# Nanobody mutations against a phosphopantetheine binding protein

The target was a phosphopantetheine binding protein from Streptomycetaceae.

Target sequence: MRSDDFGALVAEQLAAMLDELGGPALSPAEILGDERTRNRDLTELGLGSLDWMRLAVRIGNETGLELPQSALVDQGSRTVAGWARALAAVAEPGAPAR

Starting nanobody, numbered sequentially along its chain: QVQLVESGGGLVQAGGSLRLSCAASGFTFSILIMAWFRRAPGKEREFVAAIVWSTDSAFYTDSVKGRFTISRDHAKNTVSLQMNSLRPEDTAVYYCAALARDLGSGGRRLSDYWGQGTRVTVSA

Here is the predicted structure of the unmutated complex.
Amino acid sequence: MRSDDFGALVAEQLAAMLDELGGPALSPAEILGDERTRNRDLTELGLGSLDWMRLAVRIGNETGLELPQSALVDQGSRTVAGWARALAAVAEPGAPAR
Amino acid sequence: QVQLVESGGGLVQAGGSLRLSCAASGFTFSILIMAWFRRAPGKEREFVAAIVWSTDSAFYTDSVKGRFTISRDHAKNTVSLQMNSLRPEDTAVYYCAALARDLGSGGRRLSDYWGQGTRVTVSA
């Protein structure tokens, strides 16, 4: 799966969570189409204390992949673009099929 | 009902150590992440440490790295926070939190649960 495909997946999951939380009304297309939004820390996009961890869990469920610790705690990497890159990197070793 | 019960708080001198524990009970959830947060007087709750239940991967806020260790007991749904080299700045109410799969929602809903907190006071 290409980095662009992971970006779409992360943006879709973020948009769904923001809608559930009553946060900013951002569509996946708006998130993906704006480089500033793709590179903002997820906590600056309306996610609270456990919400970014909740997002990481949802993404793991959808992809079968686990985000590395640096993507979860490094503010420079805890972004839509950063998580898309991290997922693409984890996927390159060939995630187990079963 | 899901309950998180913290224990192990108290008064300790700077440079000392303390071990917090949090026991999760209730049979309507599957734990995914357990975490510790803290709230100092007059401040907002801040993240301290978390552990991913499936892999035991742990991560920490920068100010506690190297001093605090989060761990879990696989048999007892218990998470612990070993706090070493304590500083007055670590004084806070420490909250256990859990992110869990809500079994009543068909397994798709994730819910967060919070304990009542345990007080840690570090004296100079």
């Amino acid at each position: 799966m290409r980095s662009d495909d992971f970006g779409a997946l992360v943006a879709e999951q973020l948009a769904a969570m923001l809608d559930e939380l009553g946060g900013p009304a951002l569509s996946p297309a708006e998130i993906l189409g704006d480089e500033r939004t793709r590179n903002r820390d997820l906590t600056e996009l309306g996610l609270g204390s456990l919400d970014w961890m909740r997002l990481a869990v949802r993404i793991g469920n959808e992809t079968g992949l686990e985000l590395p610790q640096s993507a979860l705690v490094d503010q420079g990497s805890r972004t839509v673009a950063g998580w898309a890159r991290a997922l693409a990197a984890v996927a390159e070793p060939g995630a187990p099929a079963r | 009902q899901v309950q998180l019960v913290e224990s192990g708080g108290g008064l300790v001198q700077a440079g000392g150590s303390l071990r917090l524990s949090c026991a999760a009970s209730g049979f309507t959830f599957s734990i995914l992440i357990m975490a510790w947060f803290r709230r100092a007087p007059g401040k907002e709750r801040e993240f301290v440490a978390a552990i991913v239940w499936s892999t035991d991967s742990a991560f920490y806020t920068d100010s506690v790295k190297g001093r605090f260790t989060i761990s879990r007991d696989h048999a007892k749904n218990t998470v612990s926070l070993q706090m070493n080299s304590l500083r007055p700045e670590d004084t806070a109410v420490y909250y256990c939190a859990a992110l869990a799969r809500d079994l009543g929602s068909g397994g798709r809903r994730l819910s967060d649960y919070w304990g009542q907190g345990t007080r840690v006071t570090v004296s100079a």

Every structure and binding outcome here is a computer prediction, not a measurement.

## Step 1: I33→L and A58→D

I33→L reshaped a hydrophobic side chain in the binder's CDR1 loop, and A58→D added a charge to CDR2. The starting design had no reliable placement on the target, so its contacts were unknown. The variant ranked about the same, and the starting design remained the parent sequence, the base for further mutations.

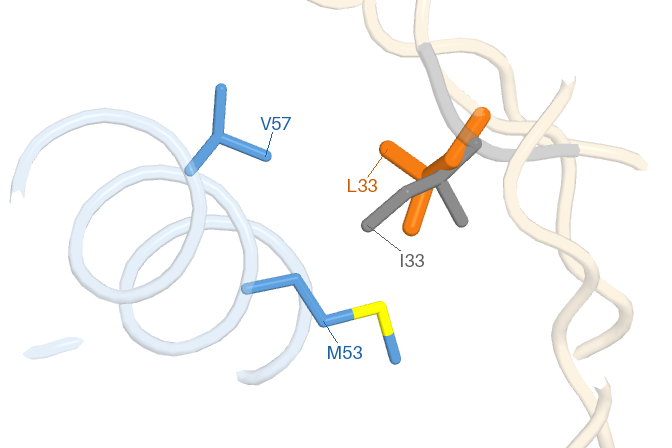
I33→L beside target M53 and V57, with the old side chain gray, the new one orange and target residues blue. Each close-up shows one of several predicted models, with close polar atoms joined by dashes; the text goes by what most predictions agree on, which may be fewer bonds.

## Step 2: F29→D and R108→N

F29→D exchanged a CDR1 ring for an acid, and R108→N removed a positive charge from CDR3. Neither old residue had known partners. The ranking hardly moved, the placement stayed uncertain, and neither mutation was kept.

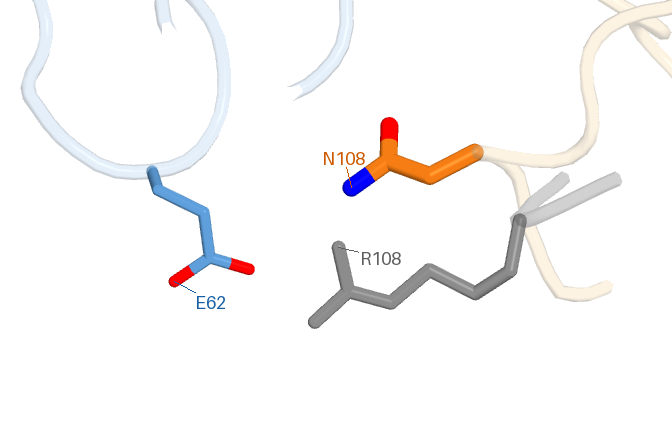
R108→N near target E62.

## Step 3: A97→W and L110→V

In CDR3, A97→W added a bulky ring and L110→V shortened a hydrophobic side chain, both at sites with undefined contacts. By the model, this variant was less likely to bind, and it was dropped. No dependable structure was available to explain why.

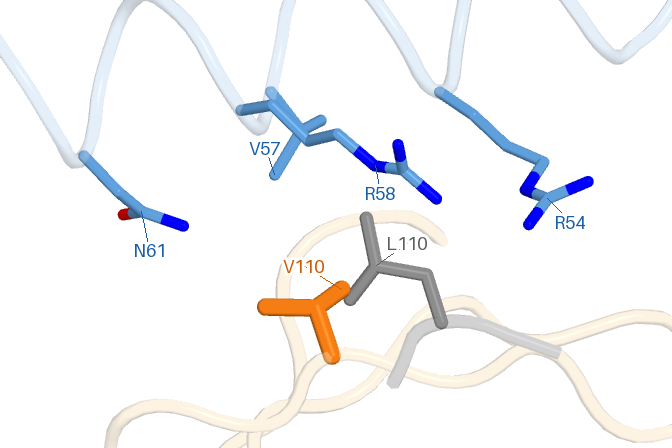
L110→V with target R54, V57, R58 and N61.

## Step 4: L32→F and L99→Y

Two leucines without established partners became aromatic, through L32→F in CDR1 and L99→Y in CDR3. The pair ranked worse and was discarded. The rings may have been harder to accommodate, but the placement was too uncertain to tell.

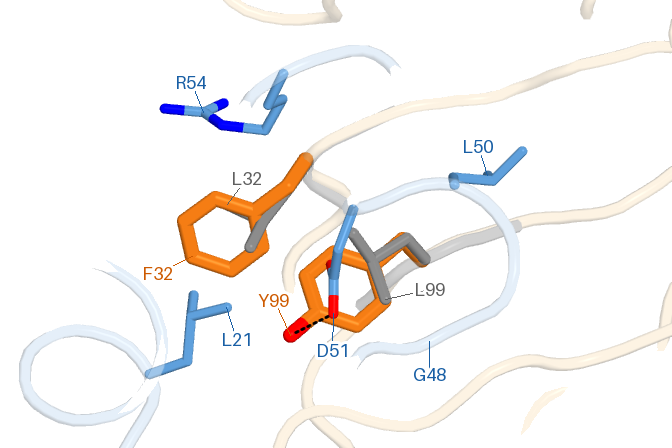
L99→Y and L32→F with target L21, G48, L50, D51 and R54, the old binder overlaid on the new pose.

## Step 5: L32→R and V52→T

L32→R in CDR1 and V52→T in CDR2 made two hydrophobic sites, both of unknown contacts, more polar. The variant was about as likely to bind as the parent sequence, by the model. It found no clear position on the target and was not retained.

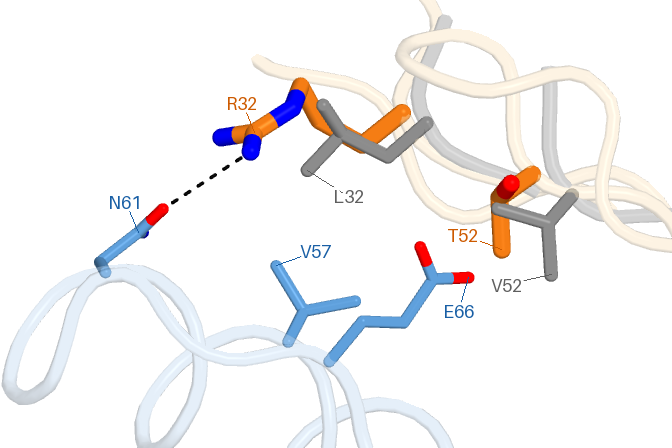
L32→R and V52→T near target V57, N61 and E66.

## Step 6: A50→Q and F59→W

A50→Q and F59→W enlarged two CDR2 residues whose partners were undetermined. The ranking worsened, so the parent sequence stood. Without a trustworthy complex, the cause remained open.

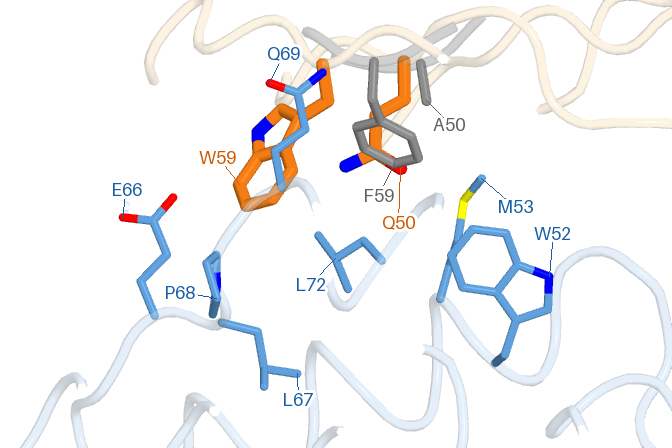
F59→W and A50→Q with target residues including W52, M53, Q69 and L72.

## Step 7: L32→Q, V52→F and R109→Y

This step combined L32→Q in CDR1, V52→F in CDR2 and R109→Y in CDR3, again with no prior contacts to consult. The variant ranked better and became the parent sequence.

The binder now had a defined position. Its Q32 lay against target V57 and its F52 against target L72, while its Y109 made no consistent contact. A ring meeting an exposed leucine plausibly helped anchor CDR2, although no mutation was tested alone.

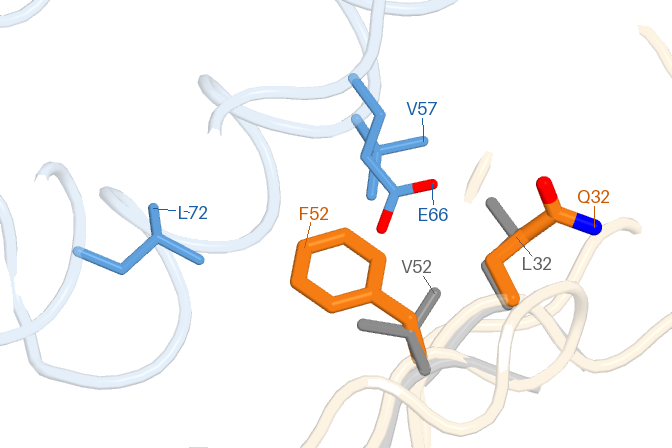
V52→F and L32→Q with target V57, E66 and L72.

## Step 8: S54→H, A58→T and F59→E

S54→H, A58→T and F59→E all fell in CDR2. Binder S54 had no regular partner, and binder A58 made a backbone hydrogen bond to target Q69. Binder F59 nestled against target W52, M53, Q69, L72 and V73.

The variant ranked worse and was set aside. Its placement became uncertain, possibly because a charged glutamate suited that largely hydrophobic patch poorly.

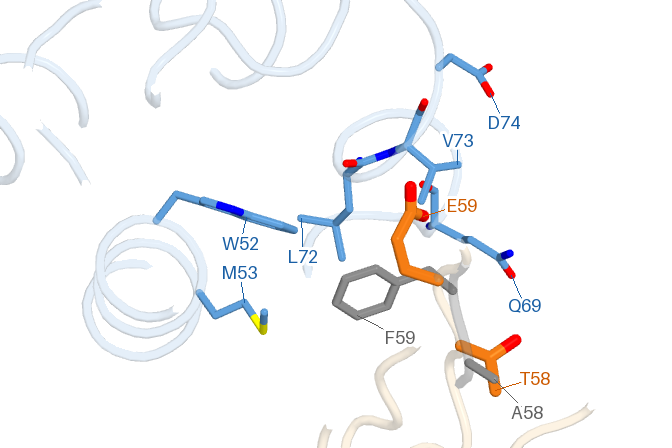
F59→E and A58→T, overlaid on the earlier design's pose, with target W52, M53, Q69, L72, V73 and D74.

## Step 9: I33→H and T55→N

I33→H replaced a CDR1 residue resting on target M53 and V57. T55→N replaced a CDR2 residue that touched and hydrogen-bonded to target E66. By the model, binding became far less likely, and both mutations were rejected. The defined pose disappeared, perhaps because polar histidine matched two hydrophobic partners badly, or because the threonine hydroxyl was missed.

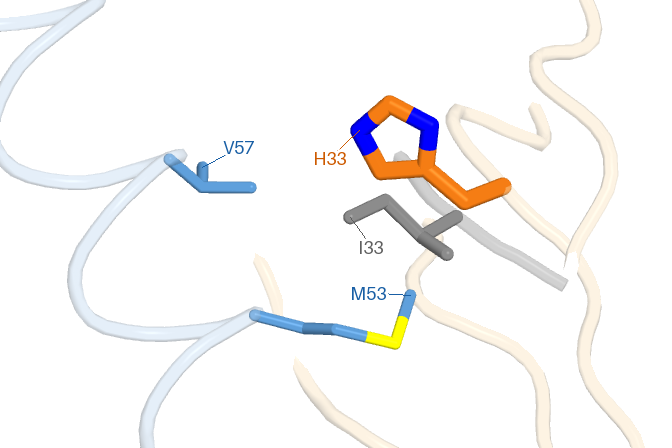
I33→H beside target M53 and V57.

## Step 10: A50→Y and R101→K

A50→Y enlarged a CDR2 residue that grazed target M53, while R101→K altered a CDR3 residue hydrogen-bonded to target N61. This pair ranked far worse and was not kept. The binder could no longer be placed reliably. Crowding at binder position 50 would fit both this result and step 6, though each included a second mutation.

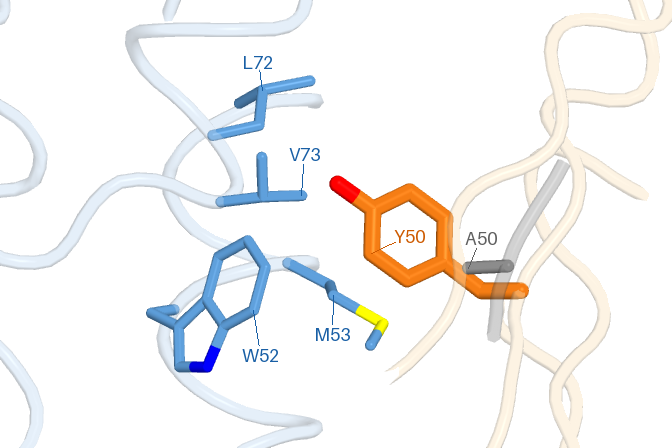
A50→Y with target W52, M53, L72 and V73.

## Step 11: T55→S and R108→N

T55→S removed a methyl group from the CDR2 residue touching and hydrogen-bonding to target E66. R108→N replaced a CDR3 arginine with no persistent contact. The model judged the variant more likely to bind, and both mutations were carried forward.

Binder S55 kept the hydrogen bond without the packing, suggesting that the hydroxyl sufficed. Binder N108 had no stable partner in this structure, so the contacts did not explain the gain.

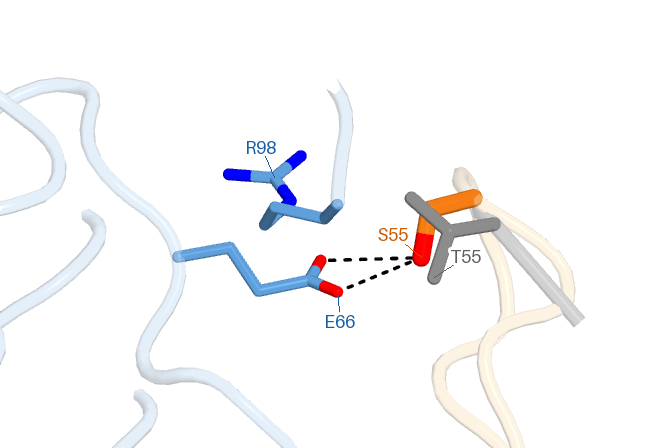
T55→S with target E66 and R98.

## Step 12: I33→L

I33→L was made alone, at the CDR1 site lying against target M53 and V57. It ranked far better and entered the parent sequence.

Leucine touched the same two residues. It branches one carbon farther from the backbone than isoleucine, which probably fitted this helical surface more closely. The same mutation brought no gain in step 1, where it accompanied A58→D in a binder with no settled pose.

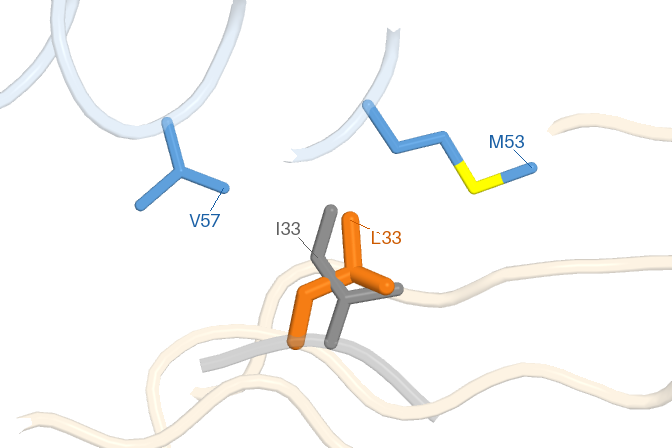
I33→L against target M53 and V57.

## Step 13: F52→H, A58→E and F59→L

CDR2 received F52→H, A58→E and F59→L. Binder F52 had contacted target V57, E66 and L72, and binder A58 had its backbone hydrogen bond to target Q69. Binder F59 had covered target W52, M53, Q69, L72 and V73. The ranking was far worse, and the parent sequence stayed.

Binder H52 touched and hydrogen-bonded to target E66 only, binder E58 merely brushed target Q69 and R98, and binder L59 reached just target Q69 and L72. Binder F47 gained contact with target V73 and binder Y60 a backbone hydrogen bond to target Q69, but binder D62 approached the similarly charged target D74. Lost hydrophobic coverage and repulsion likely outweighed the new bonds.

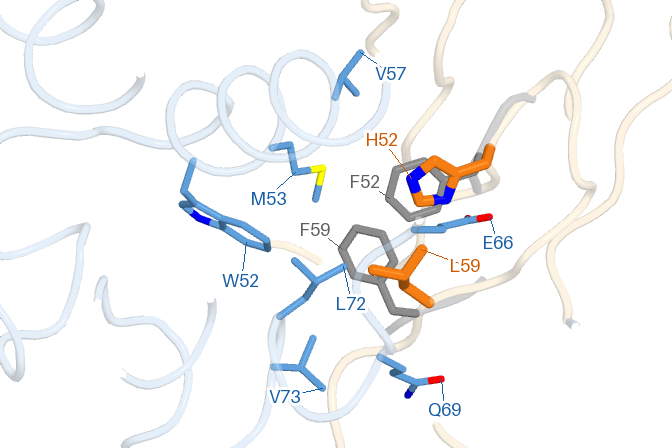
F59→L and F52→H with target W52, M53, V57, E66, Q69, L72 and V73.

## Step 14: T28→I and F29→D

T28→I and F29→D changed two CDR1 residues that did not consistently reach the target. The variant ranked better, and both were retained. Neither new residue engaged the target, but binder Q32 gained a hydrogen bond to target N61, hinting at an indirect effect on loop shape.

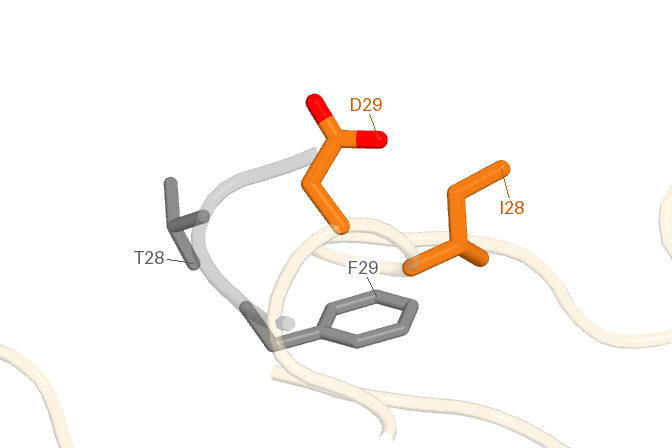
T28→I and F29→D, the old binder overlaid on the new pose, with no target residue near enough to draw.

## Step 15: Q32→L and A35→G

In CDR1, Q32→L replaced the residue touching target V57 and bonded to target N61, and A35→G trimmed one that skimmed target M53. The model found this variant far less likely to bind, and it was dropped.

Binder L32 still met target V57 but lacked the hydrogen bond, and binder G35 had no lasting contact. Binder A50 and F52 lost target M53 and V57, respectively, and binder N108 lost a backbone hydrogen bond it had by then formed to target R58. The missing amide, glycine's flexibility, or both may have loosened the interface.

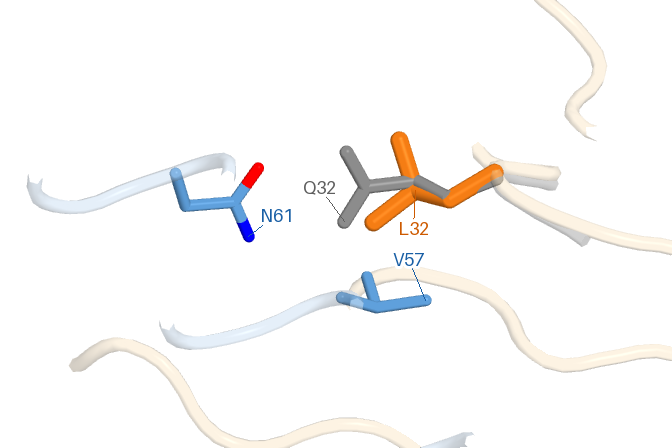
Q32→L with target V57 and N61.

## Step 16: N108→G and D112→L

N108→G and D112→L both lay in CDR3. Binder N108 now rested against target R58 and N61 and hydrogen-bonded to both, as well as to target E62. Binder D112 touched target L50 and formed a salt bridge with target R54. The pair ranked far worse and was discarded.

Binder G108 only grazed target R58, and binder L112 kept target L50 without the salt bridge. Binder L33 and A50 also lost target M53, and binder F52 lost target V57. The polar CDR3 contacts had probably helped seat the other loops.

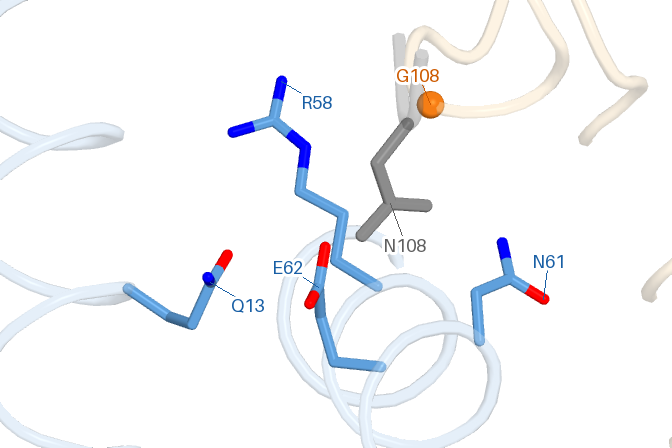
N108→G with target Q13, R58, N61 and E62.

## Step 17: L99→Y and N108→R

In CDR3, L99→Y replaced a leucine lying across target L50, M53 and R54, and N108→R replaced the asparagine bonded to target R58, N61 and E62. Binding was far less likely by the model, so neither was kept.

Binder Y99 hydrogen-bonded to the backbone of target L50 but packed only against target M53, and binder R108 found no steady partner. Binder F47 gained target W52, while binder F52 lost target V57. Tyrosine may have been too bulky, and arginine too long for the asparagine's site.

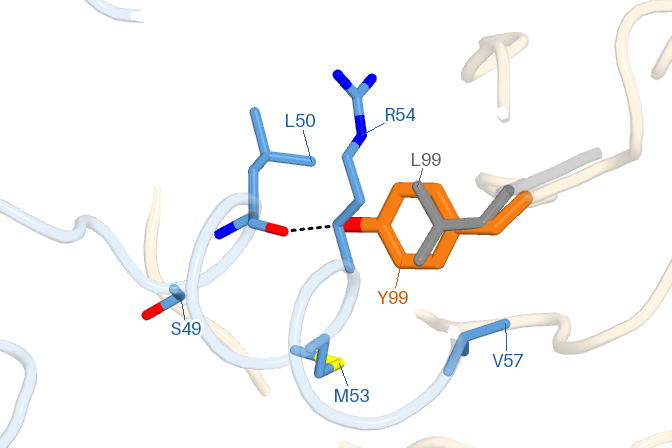
L99→Y with target S49, L50, M53, R54 and V57.

## Step 18: Q32→H, S57→H and N108→Y

Q32→H changed the CDR1 partner of target V57 and N61, and S57→H a CDR2 residue in faint contact with target E66. N108→Y changed the CDR3 partner of target R58, N61 and E62. The variant ranked far worse and was rejected.

Binder H57 gained a hydrogen bond to target E66, but binder H32 kept only target V57 and binder Y108 disengaged. Binder A58 also lost its backbone bond to target Q69. The new bond apparently could not offset those losses.

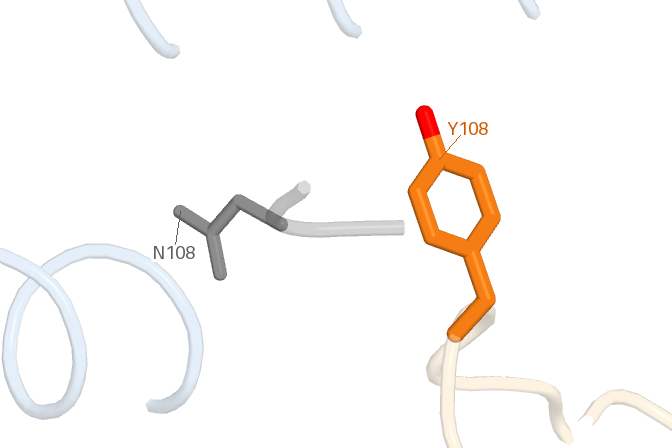
N108→Y, the old binder overlaid on the new pose, with no target residue near enough to draw.

## The resulting design

The best design came from step 14 and ranked far better than the start, with a confidently predicted interface. It carried T28→I, F29→D, L32→Q, I33→L, V52→F, T55→S, R108→N and R109→Y.

Final sequence: QVQLVESGGGLVQAGGSLRLSCAASGFIDSIQLMAWFRRAPGKEREFVAAIFWSSDSAFYTDSVKGRFTISRDHAKNTVSLQMNSLRPEDTAVYYCAALARDLGSGGNYLSDYWGQGTRVTVSA

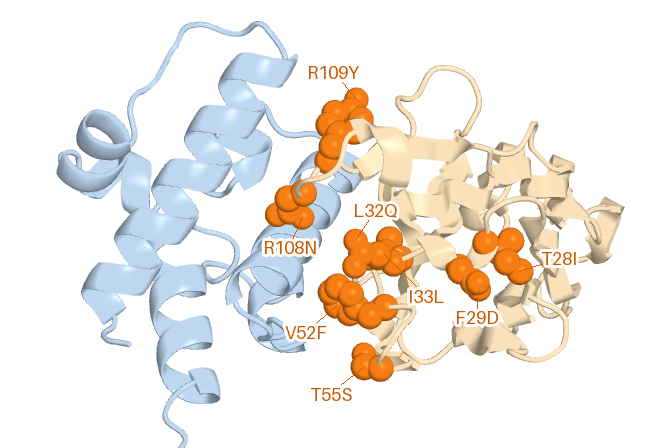
The whole complex, with the target pale blue, the binder pale orange and side chains that differ from the start as orange spheres.

## What this target wants from a binder

The predictions favored hydrophobic coverage of target L50, W52, M53, V57, L72 and V73. The binder supplied it with leucines at 33, 99 and 110 and phenylalanines at 52 and 59, supported by framework F37, F47 and W114 and a small alanine at 50. Only leucine 33 had its benefit isolated.

Around that core, they favored matched polar groups: binder Q32 for target N61, binder S55 for target E66, binder N108 for target R58, N61 and E62, and binder D112 for target R54. The backbone of binder A58 added a hydrogen bond to target Q69.

They disfavored variants with polar or smaller replacements for the binder's core residues 33, 52 and 59, extra bulk at 50 or 99, or loss of the amides at 32 and 108 or the acid at 112, though these warnings all came from combined mutations.